An arginine on a helix, with a threonine and a leucine close by, gives this site its character: positive charge right beside greasy surface. It belongs to our target, a polymerase beta nucleotidyltransferase domain-containing protein from Halobacteriales, and the binder is a 114-residue nanobody. Every structure and binding effect here comes from computation, with nothing measured in a lab.

Target sequence: MRELAGTTVPGLGVEAIVRILEDAPVTLGVLYGSHARGEATARSDIDLAVEFDESLSSVERTRARLGIIERLSTELETDDVDVVPLSRAPEDLLETILDDGILVLGATDDVETYRGQPPVVSDRRDQLDAFDDVLDELERIV

Starting nanobody: QVQLVESGGGLVQAGGSLRLSCAASGSISSSAIVGWYRQAPGKQRELVAAIGDYYDIDYADSVKGRFTLSRDNAKNTVYLQMNSLKPEDTAVYYCNVVDRRRYWGQGTQVTVSS

Predicted complex (target, then binder):
Amino acid sequence: MRELAGTTVPGLGVEAIVRILEDAPVTLGVLYGSHARGEATARSDIDLAVEFDESLSSVERTRARLGIIERLSTELETDDVDVVPLSRAPEDLLETILDDGILVLGATDDVETYRGQPPVVSDRRDQLDAFDDVLDELERIV
Amino acid sequence: QVQLVESGGGLVQAGGSLRLSCAASGSISSSAIVGWYRQAPGKQRELVAAIGDYYDIDYADSVKGRFTLSRDNAKNTVYLQMNSLKPEDTAVYYCNVVDRRRYWGQGTQVTVSS
């Protein structure tokens, strides 16, 4: 993963991205995808991965994520913006982010703590699946 | 590519109910945010309700307890059940999906008469 200082991202308003993330409740921000690889075209998505402040509830994270996307869309004049939480990134995507990404907010060492770790906490779908197993057991008792 | 088709808008008396539907064509990822915005004449578009990627639901304060957002993944459809409707709820309601980009429906009018 590269740091923004000494890195060129042609045709992308990186300064606006940095400003927007600095104003948001995030602690890490990484640009990835075609813009980070220097392969972007005029139609390329702007792909960001972020870590939200630990104090945010899940509802607050959703609101913050929508807020970041809305500001990016407005300032960069495009709807082709994607913002994903680092904690939700599948392993293959996370490896791509760590290998090819450009750090735009935070510290490289903090992002590297994600490398090679399986999800420590099950996503919401896994938690719901475990709850469904309990319900299935109760239904058999009826 | 995702296309969104809203339905269920209309005219209703205050205290009444409506159910809005948004059918999505195409694939929507598990990290998508899906929901509804509304825009009243002369006002800015505002978030009404959204289901986040943790299946949390965020409601605007003005609709909490009256509106219920739900999702049927098998039908690729999002619903907004609107109860105890007030004239202040009069607006064009837009389905919204955020999945690699922002997608909007064309909107459906909801009019609540006194």

Numbering runs sequentially along each chain, with no antibody scheme. That arginine is the target's R65. The nanobody's CDR1 meets it through S31 and I33, CDR2 lies along the same helix, and CDR3 reaches the acidic loop residues D79 and D80. Each candidate edits the nanobody and is compared with the reference, the best design so far, which begins as the starting sequence.

The first candidate combines I33G and Y54L, and predicted binding is much weaker. In the reference, CDR1's I33 rests on the target's T62, R65 and L66, while CDR2's Y54 lies against S58 and R88. The candidate has no reliable pose. Removing one side chain and an aromatic ring probably costs too much contact surface.

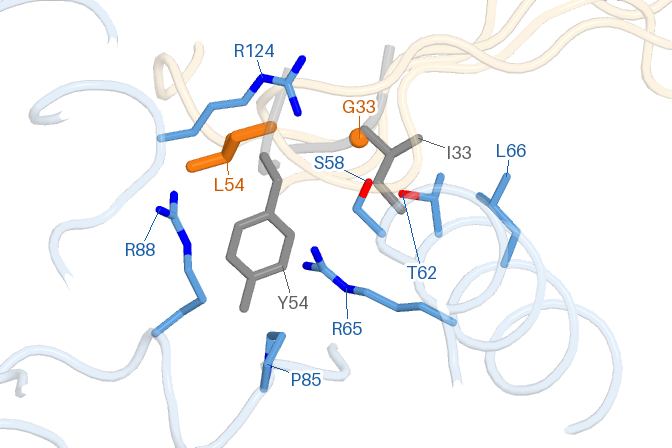
Y54L and I33G laid onto the earlier pose near target S58, R65, L66 and R88, with old side chains gray, new ones orange and target residues blue. The close-ups each come from a single predicted structure, whose polar contacts are dashed; only those that persist from model to model count as bonds in the text.

Pairing I33W with A50F also gives a far poorer predicted binder. A50, in CDR2, only grazes the target's L66, which I33 also touches. With no trustworthy placement to inspect, crowding from two big rings on one helix face is only a guess.

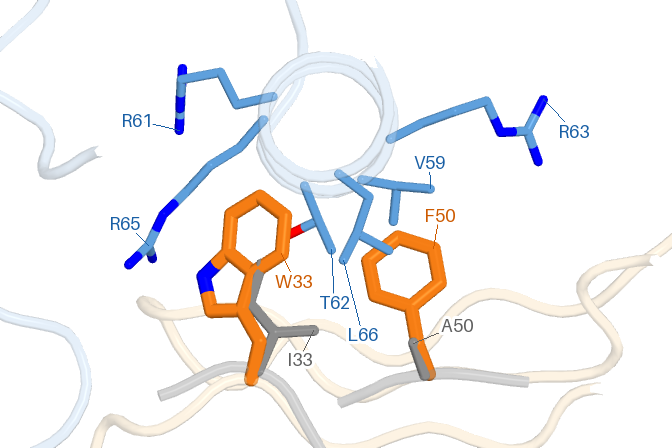
I33W and A50F laid onto the earlier pose near target T62, R65 and L66.

I33S with R102Q is expected to hurt, and again the pose is uncertain. Serine gives up isoleucine's nonpolar bulk. CDR3's R102 had stretched over the target's I69, S73 and D79, with a backbone-to-backbone hydrogen bond to D79. Glutamine could keep that bond, but it is shorter and has no charge to offer an acidic loop.

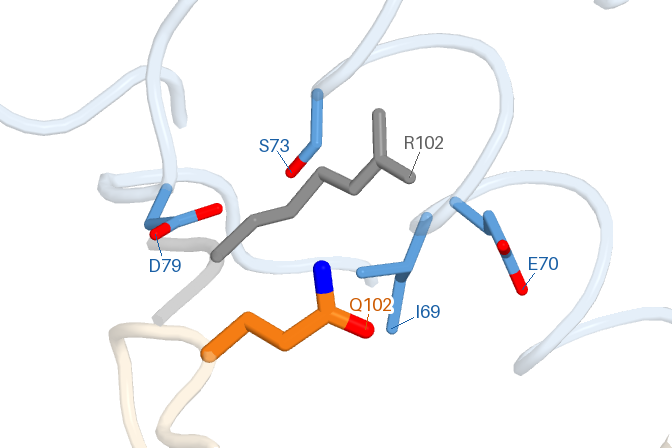
R102Q beside target I69, E70, S73 and D79.

With D56G and R100G, predicted binding is stronger, and this candidate becomes the reference. CDR2's D56 had leaned on the target's S58 and V59 and hydrogen bonded to T62; glycine keeps only a bond to T62, through its backbone. CDR3's R100 had merely brushed D45, D47, V81 and D82, whereas G100 makes a backbone hydrogen bond to D82. The nanobody's R101 adds packing on D80 and R102 on V81, though I33 loses T62. Shedding a loosely engaged arginine may let CDR3 sit closer, but the two edits can't be separated.

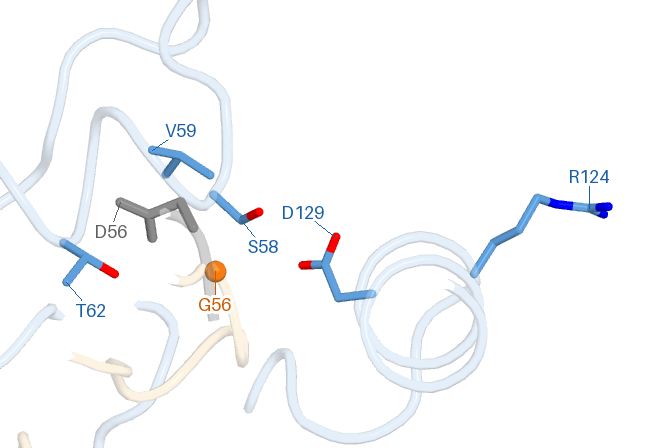
D56G beside target S58, V59 and T62.

A50L plus Y54F is expected to hurt a great deal. Leucine turns a faint touch on the target's T62 and L66 into real packing, but the nanobody shifts. Y54, which in this reference contacts S58, R61, R88 and V120 and hydrogen bonds to S87, loses its hydroxyl, and the ring now meets R88, V121 and S122. Framework L47 leaves L66, and G100 loses its bond to D82. The local gain seems to come at the expense of the wider fit.

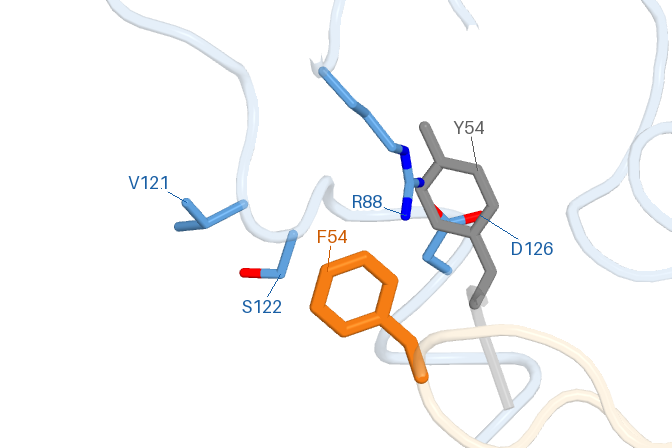
Y54F near target R88, V121 and S122, with the old binder laid onto the new pose.

S30D and A50I likewise make a much poorer predicted binder. CDR1's S30 has no steady partner, and the aspartate only skims the target's R124. I50 presses on T62, the pose moves, and the nanobody's L47 and D58 lose their packing on L66 and R63. Both branched replacements for A50 have now accompanied L47 coming away, which suggests that extra bulk here props the surfaces apart.

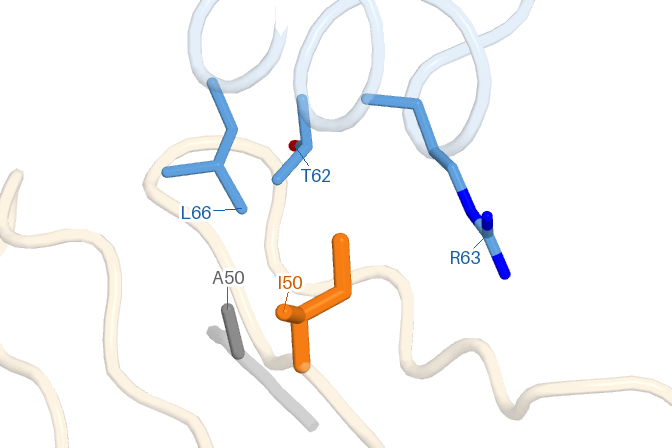
A50I beside target T62, R63 and L66.

For I33T with G100R, predicted binding is far weaker, and no dependable pose emerges. Threonine is smaller and more polar than the isoleucine that sat on the target's R65 and L66. Arginine returns a long side chain to the spot where glycine's backbone bonded to D82. Either could be responsible.

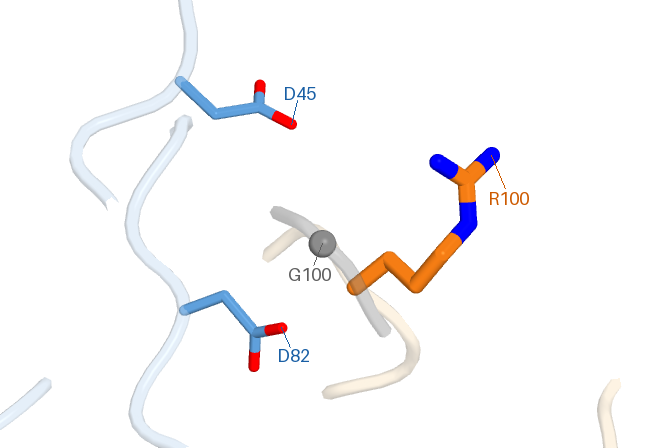
G100R beside target D45 and D82.

Y54Q together with V98F is expected to hurt badly. Glutamine can hydrogen bond, but it lacks the flat face that tyrosine offers the target's R61 and R88. CDR3's V98 fits against I69 and D82, where a phenyl ring may be too large. The model can't place this candidate with confidence, so both explanations are tentative.

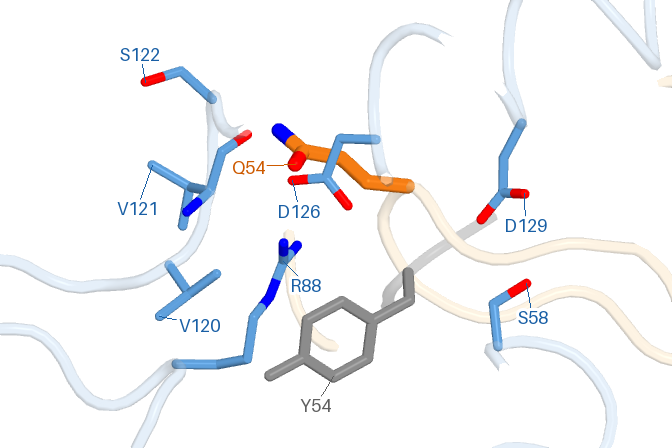
Y54Q laid onto the earlier pose near target S58, R88 and V120.

G56E and Y59F yield a poorer predicted binder. Glutamate packs on the target's S58 and V59 and hydrogen bonds to T62, much as the original aspartate did. CDR2's position 59 goes from hardly touching R63 to bonding with it through the backbone. But the pose shifts, and the nanobody's G100 loses D82, R102 loses V81 and Y54 loses R61, which may outweigh the additions.

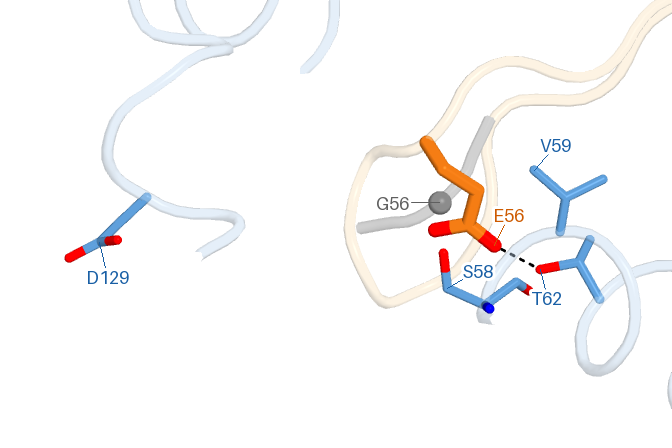
G56E beside target S58, V59 and T62.

Combine Y55F with G100R, and predicted binding is much weaker. CDR2's Y55 had been only loosely near the target's D126 and D133; phenylalanine settles on A130. R100 trades glycine's bond to D82 for glancing contact, with no salt bridge despite the nearby aspartates. In the shifted pose, R102 leaves V81 and framework W104 loses a hydrogen bond to D79. Both candidates that restore this arginine fare poorly, which points toward glycine, though each carries another edit.

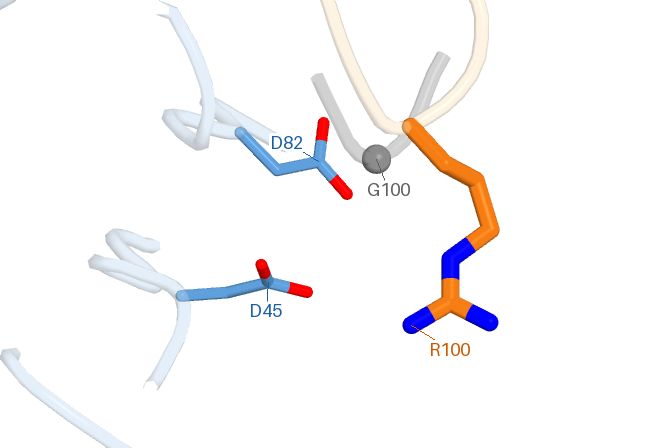
G100R beside target D45 and D82.

S31I with I33L is expected to help, and both edits pass into the new reference. I31 retains serine's backbone hydrogen bond to the target's R65 and adds packing on V84 and R88. L33 covers R65 and L66 just as isoleucine did. The nanobody's D53 gains a salt bridge to R61, while Y54 slips off R61 and R88. A plausible reading is that CDR1 covers more nonpolar surface while keeping an aliphatic residue of the same size at 33.

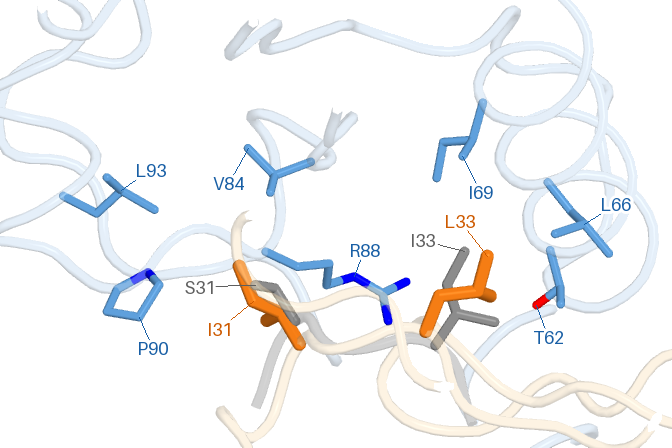
I33L and S31I near target L66, I69, V84 and R88.

The I51H and V98F candidate is a far poorer predicted binder, without a credible pose. CDR2's I51 has only marginal contact with the target's T62, so histidine might be disturbing the nanobody itself. V98F again replaces the compact side chain against I69 and D82, and its second appearance in a poor candidate adds to the suspicion that space there is tight.

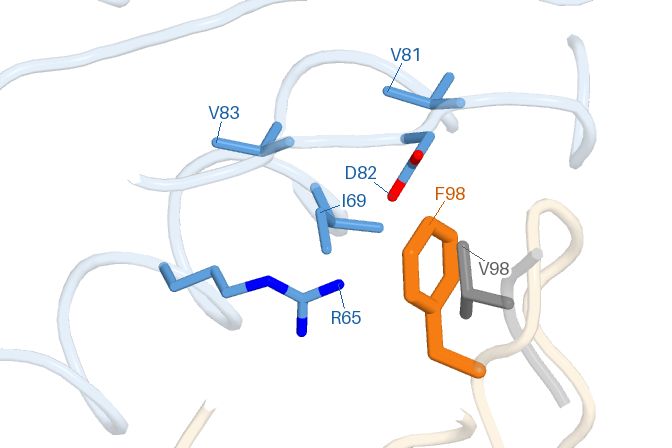
V98F near target R65, I69, V81 and D82.

With D53E and Y55W, predicted binding is essentially unchanged, so the reference stays. The longer acid at CDR2's 53 switches its salt bridge from the target's R61 to R65 and packs on P85 and R88. Position 55 moves from D126 and A130 to D129. With several arginines in reach, an acid can apparently change partners, and these exchanges may simply balance out.

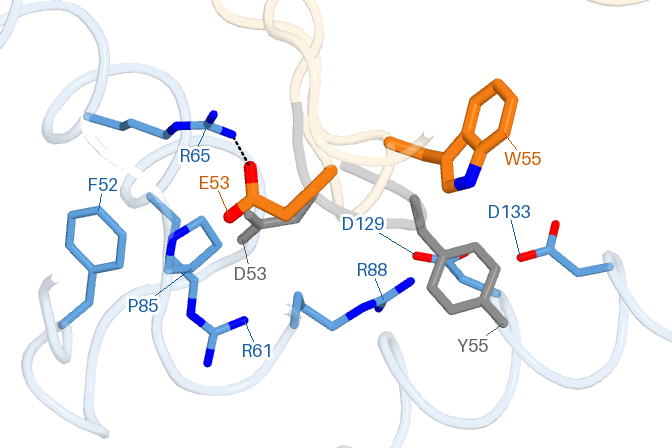
D53E and Y55W near target R61, R65, P85, R88 and D129.

G56D with D99S makes a better predicted binder and takes over as the reference. The restored D56 again packs on the target's S58 and V59 and hydrogen bonds to T62. CDR3's D99 had put a negative charge close to the target's D82; neutral serine just grazes it, presumably easing repulsion. As the pose shifts, the nanobody's D53 gains a salt bridge and a backbone hydrogen bond to R88, and Y54 returns to that arginine. Since improvements have accompanied both removing and restoring D56, its partner edits may matter more.

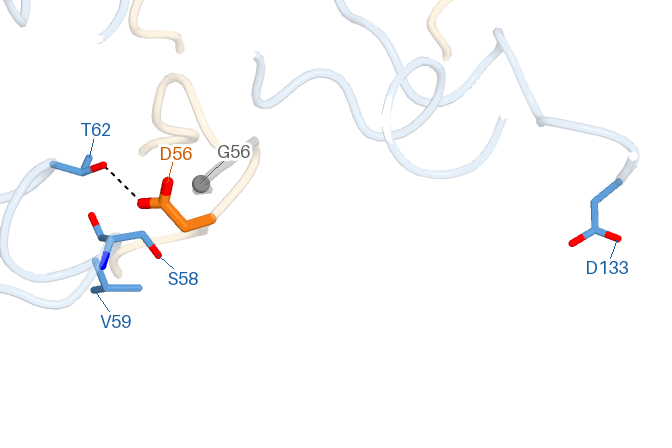
G56D beside target S58, V59 and T62.

D58E plus S99V is expected to hurt. At CDR2's 58, glutamate keeps the salt bridge and packing with the target's R63 but loses V59. Valine at 99 touches D82 as lightly as serine did. The shorter acid may fit better, and serine may suit the polar surroundings, but such small contact changes don't settle the cause.

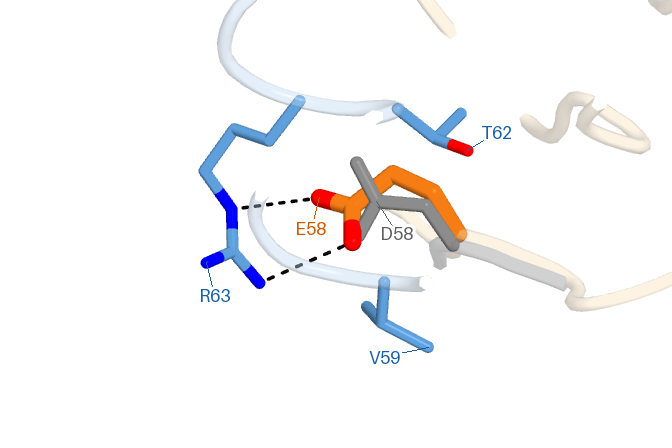
D58E beside target V59, T62 and R63.

The best design overall is the reference produced by G56D and D99S. It differs from the start by S31I, I33L, D99S and R100G, with a confidently modelled interface and much stronger predicted binding.

Final nanobody: QVQLVESGGGLVQAGGSLRLSCAASGSISSIALVGWYRQAPGKQRELVAAIGDYYDIDYADSVKGRFTLSRDNAKNTVYLQMNSLKPEDTAVYYCNVVSGRRYWGQGTQVTVSS

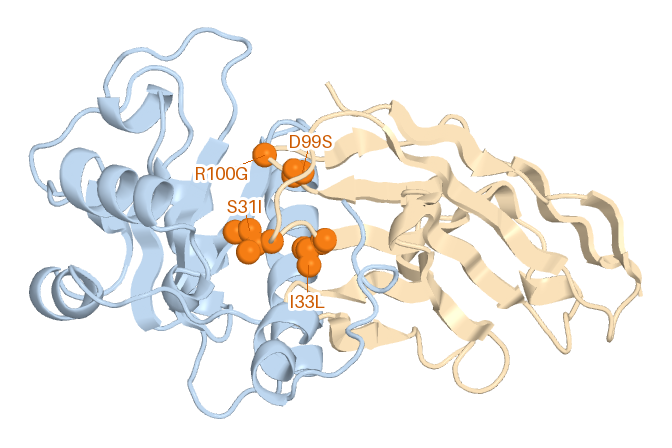
The whole final complex, with the target pale blue, the nanobody pale orange and side chains that differ from the start as orange spheres.

So what does this target want? Along its helix, the predictions favor mid-sized aliphatic side chains: leucine or isoleucine at nanobody position 33 on R65 and L66, L47 on L66, and valine at 98 on I69. Isoleucine at 31 extends that cover to V84 and R88. The target's arginines pair with CDR2's acids, 53 facing R61, R65 and R88 and aspartate 58 facing R63, while Y54 lies against R61 and R88 and D56 bonds to T62.

The acidic side of the site calls for different chemistry. The nanobody's R101 forms a salt bridge with D80, and R102 with E70 and D79, but next to D82 the predictions favor small, neutral residues: serine at 99 and glycine at 100. Because edits came in pairs, each preference is an inference. With that caveat, the predictions argue against tiny, polar or very large residues at 33, added bulk at 50 or 98, replacing Y54, an acid at 99 and an arginine at 100.